# Shaping an antibody interface against a bacterial aspartic protease

The starting design is an antibody Fv, a pair of heavy and light variable domains, for which the model finds no reliable position on its target, a bacterial clan AA aspartic protease. All structures and binding outcomes described here are computational estimates, and none has been measured.

Target sequence: MMMGSVNSRREAIIQFVVLGENHQRQAIKAVIDTGYTGFLTLPSAIITKLGLTWYMQEEGILGDGSLCMFNVFEATVIWDGQIKSIEINESETDPLVGMGLLDGYELNIQGFAGGLVTIKPLS

Starting design: VH: QVQLVQSGAEVKKPGASVKVSCKASGYIKTSPRVHWVRQAPGQGLEWMGWILTTYGVTNYAQKVQGRVTMTADTSTSTAYMDLRSLRSDDTAVYYCARREAGTPNLVWGQGTTVTVSS VL: DIVMTQTPLSLSVTPGQPASISCKSSQSFLYDTRNLSLYWYLQKPGQPPQLLIYEVSKLDSGVPDRFSGSGSGTDFTLKISRVEAEDVGIYYCMQRRPMQLTFGQGTKVEIK

Residues are numbered sequentially along each chain, without an antibody numbering scheme. Each variant is built on the running best and compared with it.

## Heavy CDR-H2 and the surrounding loops

The first variant pairs heavy Ser31Asp in CDR-H1 with heavy Tyr55Asn in CDR-H2, and it ranks worse. It adds a negative charge and trades an aromatic ring for a small amide. Neither design has a dependable pose, so contacts cannot explain the result.

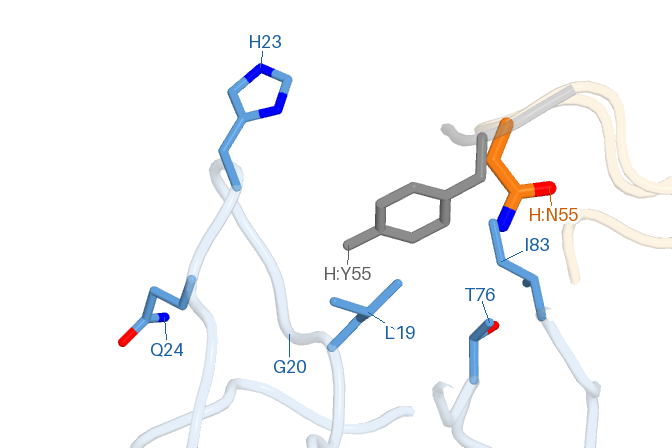
Heavy Tyr55Asn near target Leu19, Thr76 and Ile83, with the old side chain in gray, the new one in orange and target residues in blue. In every panel, a dashed line is a polar contact in that particular model; a bond that most other predictions lack is treated as absent in the text.

With heavy Leu52Arg in CDR-H2, light Arg34Tyr in CDR-L1 and light Arg97Asn in CDR-L3, the predicted effect is negative. The light chain loses positive charge and the heavy chain gains some, but the placement remains uncertain.

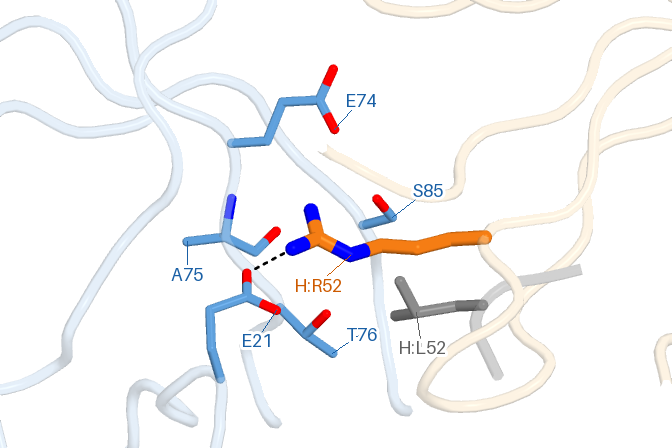
Heavy Leu52Arg beside target Glu74, Thr76 and Ser85.

Heavy Thr54Val with light Arg34Lys makes the design less likely to bind, by the model. Both mutations are modest, one replacing a hydroxyl with a methyl and the other preserving charge. There is again no pose to interpret, and the start remains the running best.

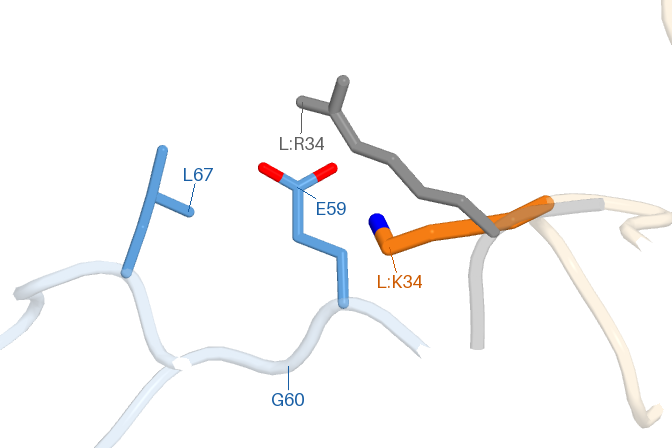
Light Arg34Lys with target Glu59, Gly60 and Leu67.

## CDR-H1, CDR-H3 and CDR-L1 against the target's strands

A variant combining heavy Arg33Lys in CDR-H1 with light Thr33Asn and Tyr39Trp in CDR-L1 ranks better. The Fv now takes a definite position. Heavy Lys33 hydrogen-bonds to target Ser85, the larger ring of light Trp39 grazes target Tyr55, and light Asn33 has no consistent partner. No single mutation can be credited, and all three are carried forward.

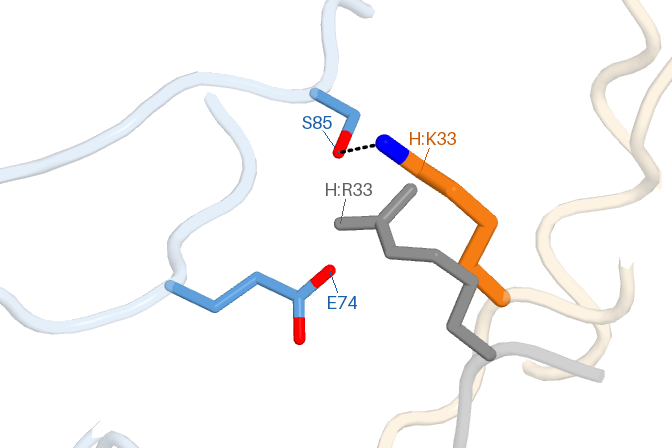
Heavy Arg33Lys next to target Glu74 and Ser85.

Heavy Pro104Phe in CDR-H3, together with light Ser37Leu in CDR-L1, is predicted to diminish binding sharply. In the running best, the proline lightly touches target Tyr55 and Met56, and the serine just reaches the same methionine. The variant has no reliable pose, which suggests that this strand leaves little room for one or both larger side chains.

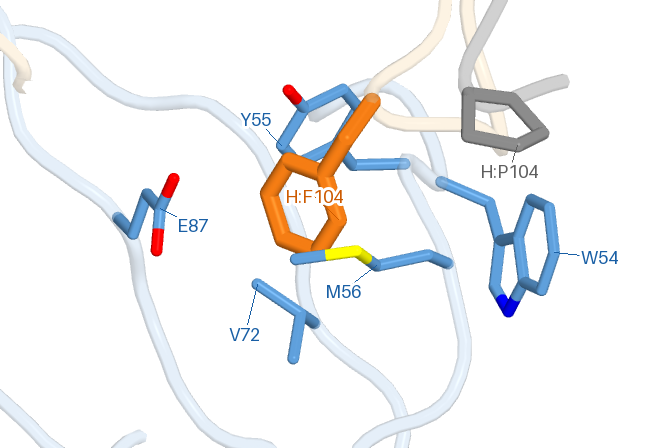
Heavy Pro104Phe, laid onto the earlier design's pose, with target Trp54, Tyr55 and Met56.

The combination of heavy Lys33Ser, heavy Tyr55His and light Tyr31Arg ranks far worse. Before mutation, heavy Tyr55 lies against target Leu19, His23 and Thr76 and hydrogen-bonds to the backbone of target Gly20. Heavy Lys33 bonds to target Ser85, while light Tyr31 skims target Thr37 and Asp103. Afterward the model cannot place the Fv, perhaps because the shorter heavy-chain side chains fall short of their partners.

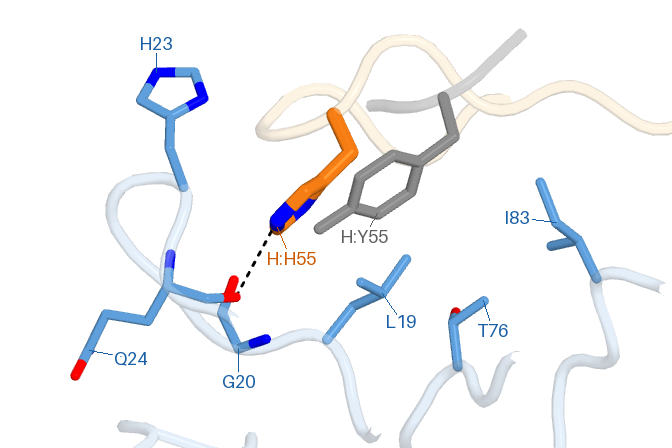
Heavy Tyr55His among target Leu19, Gly20, His23 and Thr76.

With light Asp32Lys and Asn35Glu, both in CDR-L1, the design is predicted to bind much more weakly. Light Asp32 originally rests on target Thr37 and light Asn35 on target Glu58, but the variant has no settled position. Repulsion is a plausible cause, since the new glutamate would face target Glu58 and Glu59, although the lysine may contribute.

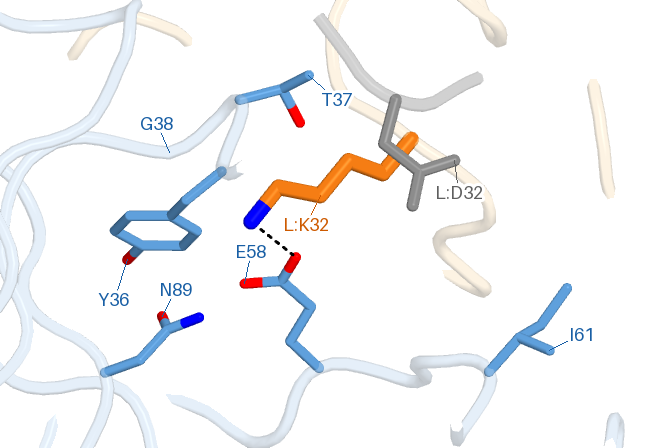
Light Asp32Lys near target Tyr36, Thr37 and Glu58.

Heavy Ala101Val with light Asp32Thr and Arg34Gly leaves the ranking essentially unchanged. The valine sits against target Thr53, which the alanine only brushes, and the threonine keeps the contact with target Thr37. The glycine gives up a faint contact with target Glu59, and a backbone hydrogen bond between heavy Gly102 and target Trp54 disappears. Gains and losses may cancel, and the mutations are not kept.

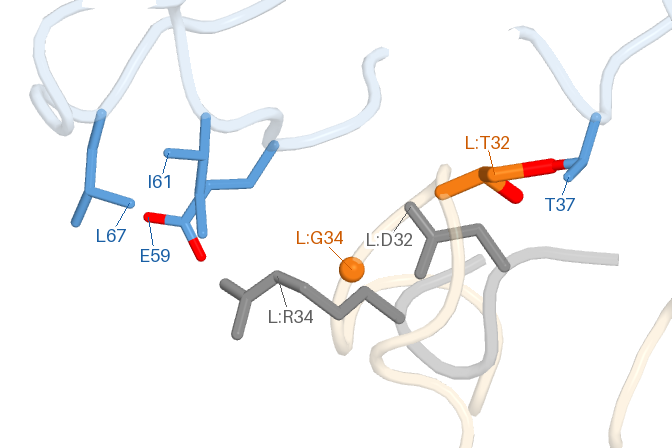
Light Asp32Thr and Arg34Gly with target Thr37, Glu59 and Ile61.

For heavy Lys29Phe in CDR-H1 and light Tyr31Glu, the predicted effect is about neutral. Neither new residue holds a contact, and the lysine's salt bridge to target Glu21 is gone. The Fv shifts, losing heavy-chain contacts with target Trp54, Tyr55 and Glu74. Light Arg34 appears to compensate through a salt bridge to target Glu87 and a hydrogen bond to target Asn89. The running best stands.

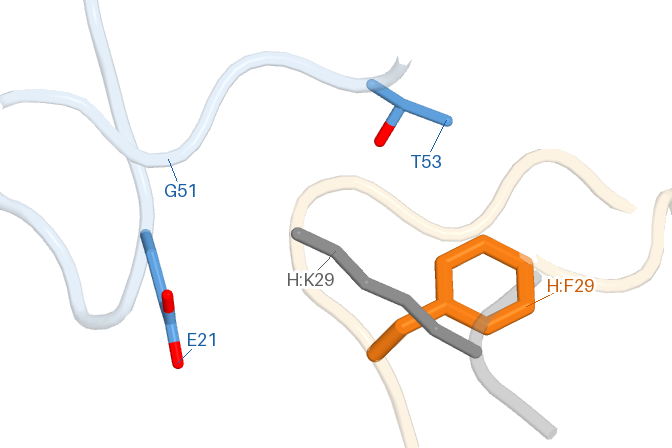
Heavy Lys29Phe beside target Glu21, Gly51 and Thr53.

## CDR-H2 and the CDR3 loops

A variant carrying heavy Leu52Gln, Tyr55Met and Gly102Ile is far less likely to bind, by the model. It replaces the leucine and tyrosine that cover target Thr76, along with the glycine whose backbone pairs with target Trp54, and no dependable pose remains. Lost packing could be responsible, as could a branched side chain where glycine allows a close approach.

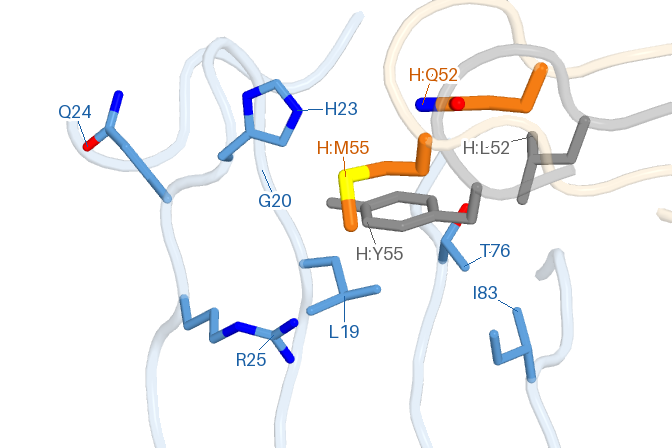
Heavy Tyr55Met and Leu52Gln near target Leu19, His23 and Thr76.

Heavy Tyr55Ile, Arg99Met and Pro104Val together have a strongly negative predicted effect. In the running best, heavy Arg99 of CDR-H3 hydrogen-bonds to the backbone of target Trp54, lies against target Tyr55 and forms a salt bridge with target Glu74. Methionine could mimic the packing but not the polar interactions. Because the tyrosine and proline also change, the loss of a defined pose has several possible causes.

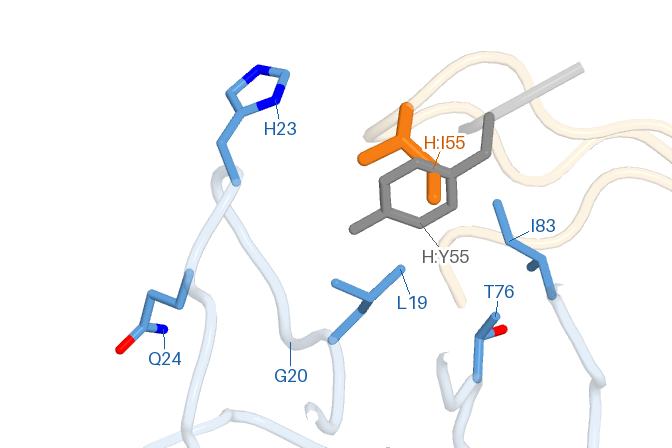
Heavy Tyr55Ile with target Leu19, Gly20 and Ile83.

Light Tyr31Gly with light Met99Leu in CDR-L3 ranks about level with the running best. The methionine only grazes target Ser85, whereas the leucine settles against hydrophobic target Phe39 and Ile86. Possibly offsetting this, the glycine holds no contact, and heavy Tyr55 and Gly102 lose their hydrogen bonds to the target backbone. Neither mutation is retained.

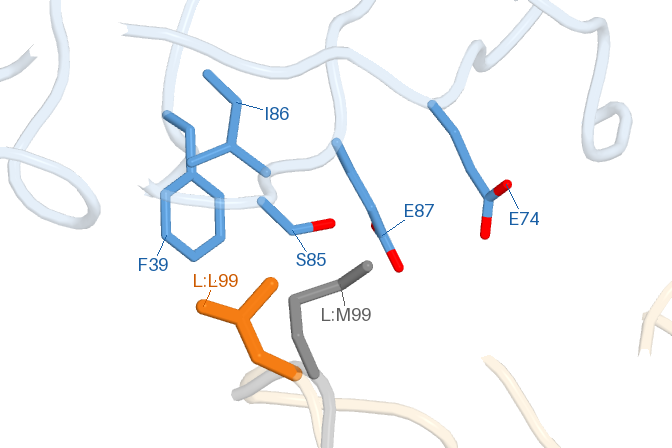
Light Met99Leu beside target Phe39, Ser85 and Ile86.

Combining heavy Tyr55Arg, light Arg34His and light Glu55Pro in CDR-L2 is predicted to diminish binding. The tyrosine's patch around target Leu19, the arginine's slight contact with target Glu59 and the glutamate's packing against target Met56 give way to an uncertain pose. A charge may suit that patch poorly, and proline may distort its loop.

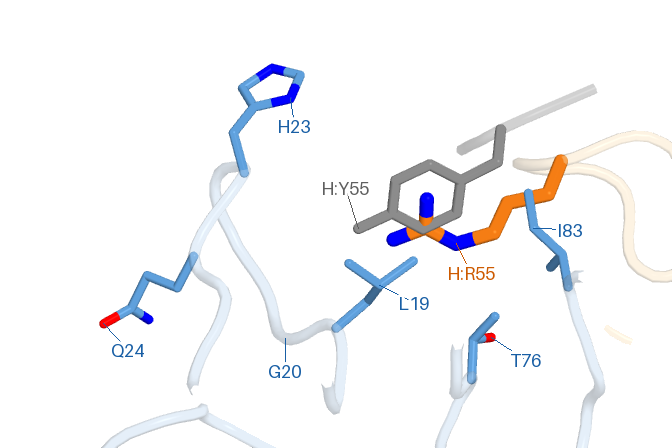
Heavy Tyr55Arg among target Leu19, His23 and Thr76.

With heavy Lys33Arg and Leu52Asp, the design is predicted to bind more tightly. The restored arginine trades the lysine's bond to target Ser85 for packing against target Glu74 and a hydrogen bond to the backbone of target Ile86. Where leucine simply rests on target Thr76, aspartate hydrogen-bonds to both target Thr76 and Ser85, suggesting that these hydroxyls favor a short acceptor. CDR-L1 also gains contacts with target Glu58, Glu59 and Ile61. The pair enters the running best.

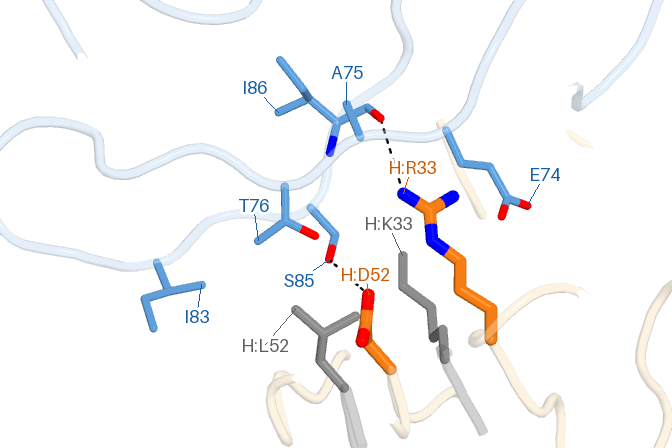
Heavy Lys33Arg and Leu52Asp with target Glu74, Thr76, Ser85 and Ile86.

Heavy Tyr55Lys with light Arg96Tyr in CDR-L3 ranks far worse. Beforehand, the heavy tyrosine contacts target Leu19, Gly20 and Thr76, and the light arginine lies against target Tyr55. The variant cannot be placed reliably. Every variant that replaces heavy Tyr55 has ranked worse, which suggests that its ring matters, though it is never mutated alone.

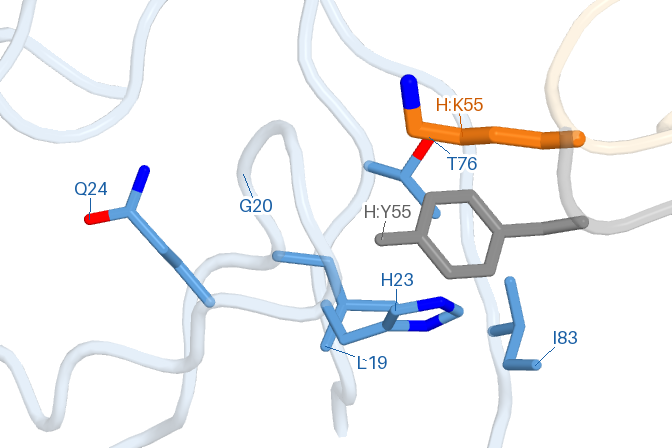
Heavy Tyr55Lys near target Leu19, Gly20 and Thr76.

## CDR-H3 and CDR-L1 along target residues 54 to 61

Heavy Thr103Ser and Pro104Ala, joined by light Asn35Arg, are predicted to boost binding greatly. The smaller CDR-H3 residues keep their predecessors' contacts, with serine brushing target Trp54 and Tyr55 and alanine resting on that tryptophan. Light Arg35 preserves the backbone pairing with target Glu59, replaces the asparagine's other hydrogen bond with a salt bridge, and lies along target Glu59 and Leu67.

Elsewhere, heavy Arg33 gains a salt bridge to target Glu87 and CDR-H2 adds packing against target Ile83 and Ser85, while hydrogen bonds to the backbones of target Gln57 and Ile86 are lost. Charge complementarity would fit both this result and the earlier one with light Glu35, but the mutations are not tested separately. All three are kept.

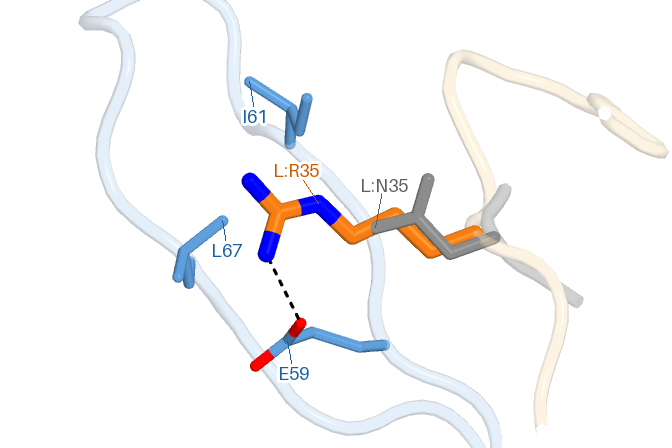
Light Asn35Arg beside target Glu59, Ile61 and Leu67.

## The whole interface

This variant is the overall best, ranking far better than the start and having a confidently modelled interface. It differs from the start by heavy Leu52Asp, Thr103Ser and Pro104Ala and light Thr33Asn, Asn35Arg and Tyr39Trp.

Final design: VH: QVQLVQSGAEVKKPGASVKVSCKASGYIKTSPRVHWVRQAPGQGLEWMGWIDTTYGVTNYAQKVQGRVTMTADTSTSTAYMDLRSLRSDDTAVYYCARREAGSANLVWGQGTTVTVSS VL: DIVMTQTPLSLSVTPGQPASISCKSSQSFLYDNRRLSLWWYLQKPGQPPQLLIYEVSKLDSGVPDRFSGSGSGTDFTLKISRVEAEDVGIYYCMQRRPMQLTFGQGTKVEIK

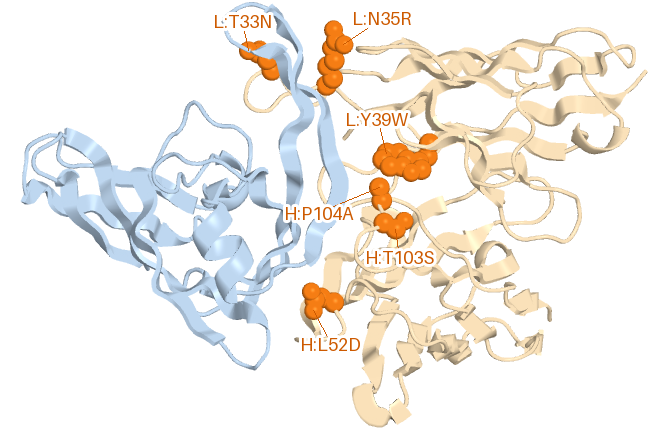
The final complex, with the target in pale blue, the binder in pale orange and side chains that differ from the start as orange spheres.

The predictions favor a binder that meets this target's acidic strands with arginines. Heavy Arg99 pairs with target Glu74, heavy Arg33 and light Arg97 with target Glu87, light Arg34 and Arg97 with target Glu58, and light Arg35 with target Glu59. Light Asn33 and Arg35 also bond backbone to backbone with target Ile61 and Glu59.

Around these charges, the model favors tyrosine at heavy 55 against target Leu19, Thr76 and Ile83, and a short hydrogen-bond acceptor at heavy 52 beside target Ser85, even though aspartate there lies close to the like charge of target Glu74. A compact residue suits heavy 104 against target Trp54. Light Trp39 and Arg96 cover target Met56, and a hydrophobic side chain at light 99 meets target Phe39 and Ile86.

Heavy 29 and light 31 appear more tolerant of change. With the caution that every variant carries several mutations, the predictions argue against replacing heavy Tyr55, removing the arginine at heavy 99 or light 96, adding bulk at heavy 102 or 104, and placing an acid at light 35.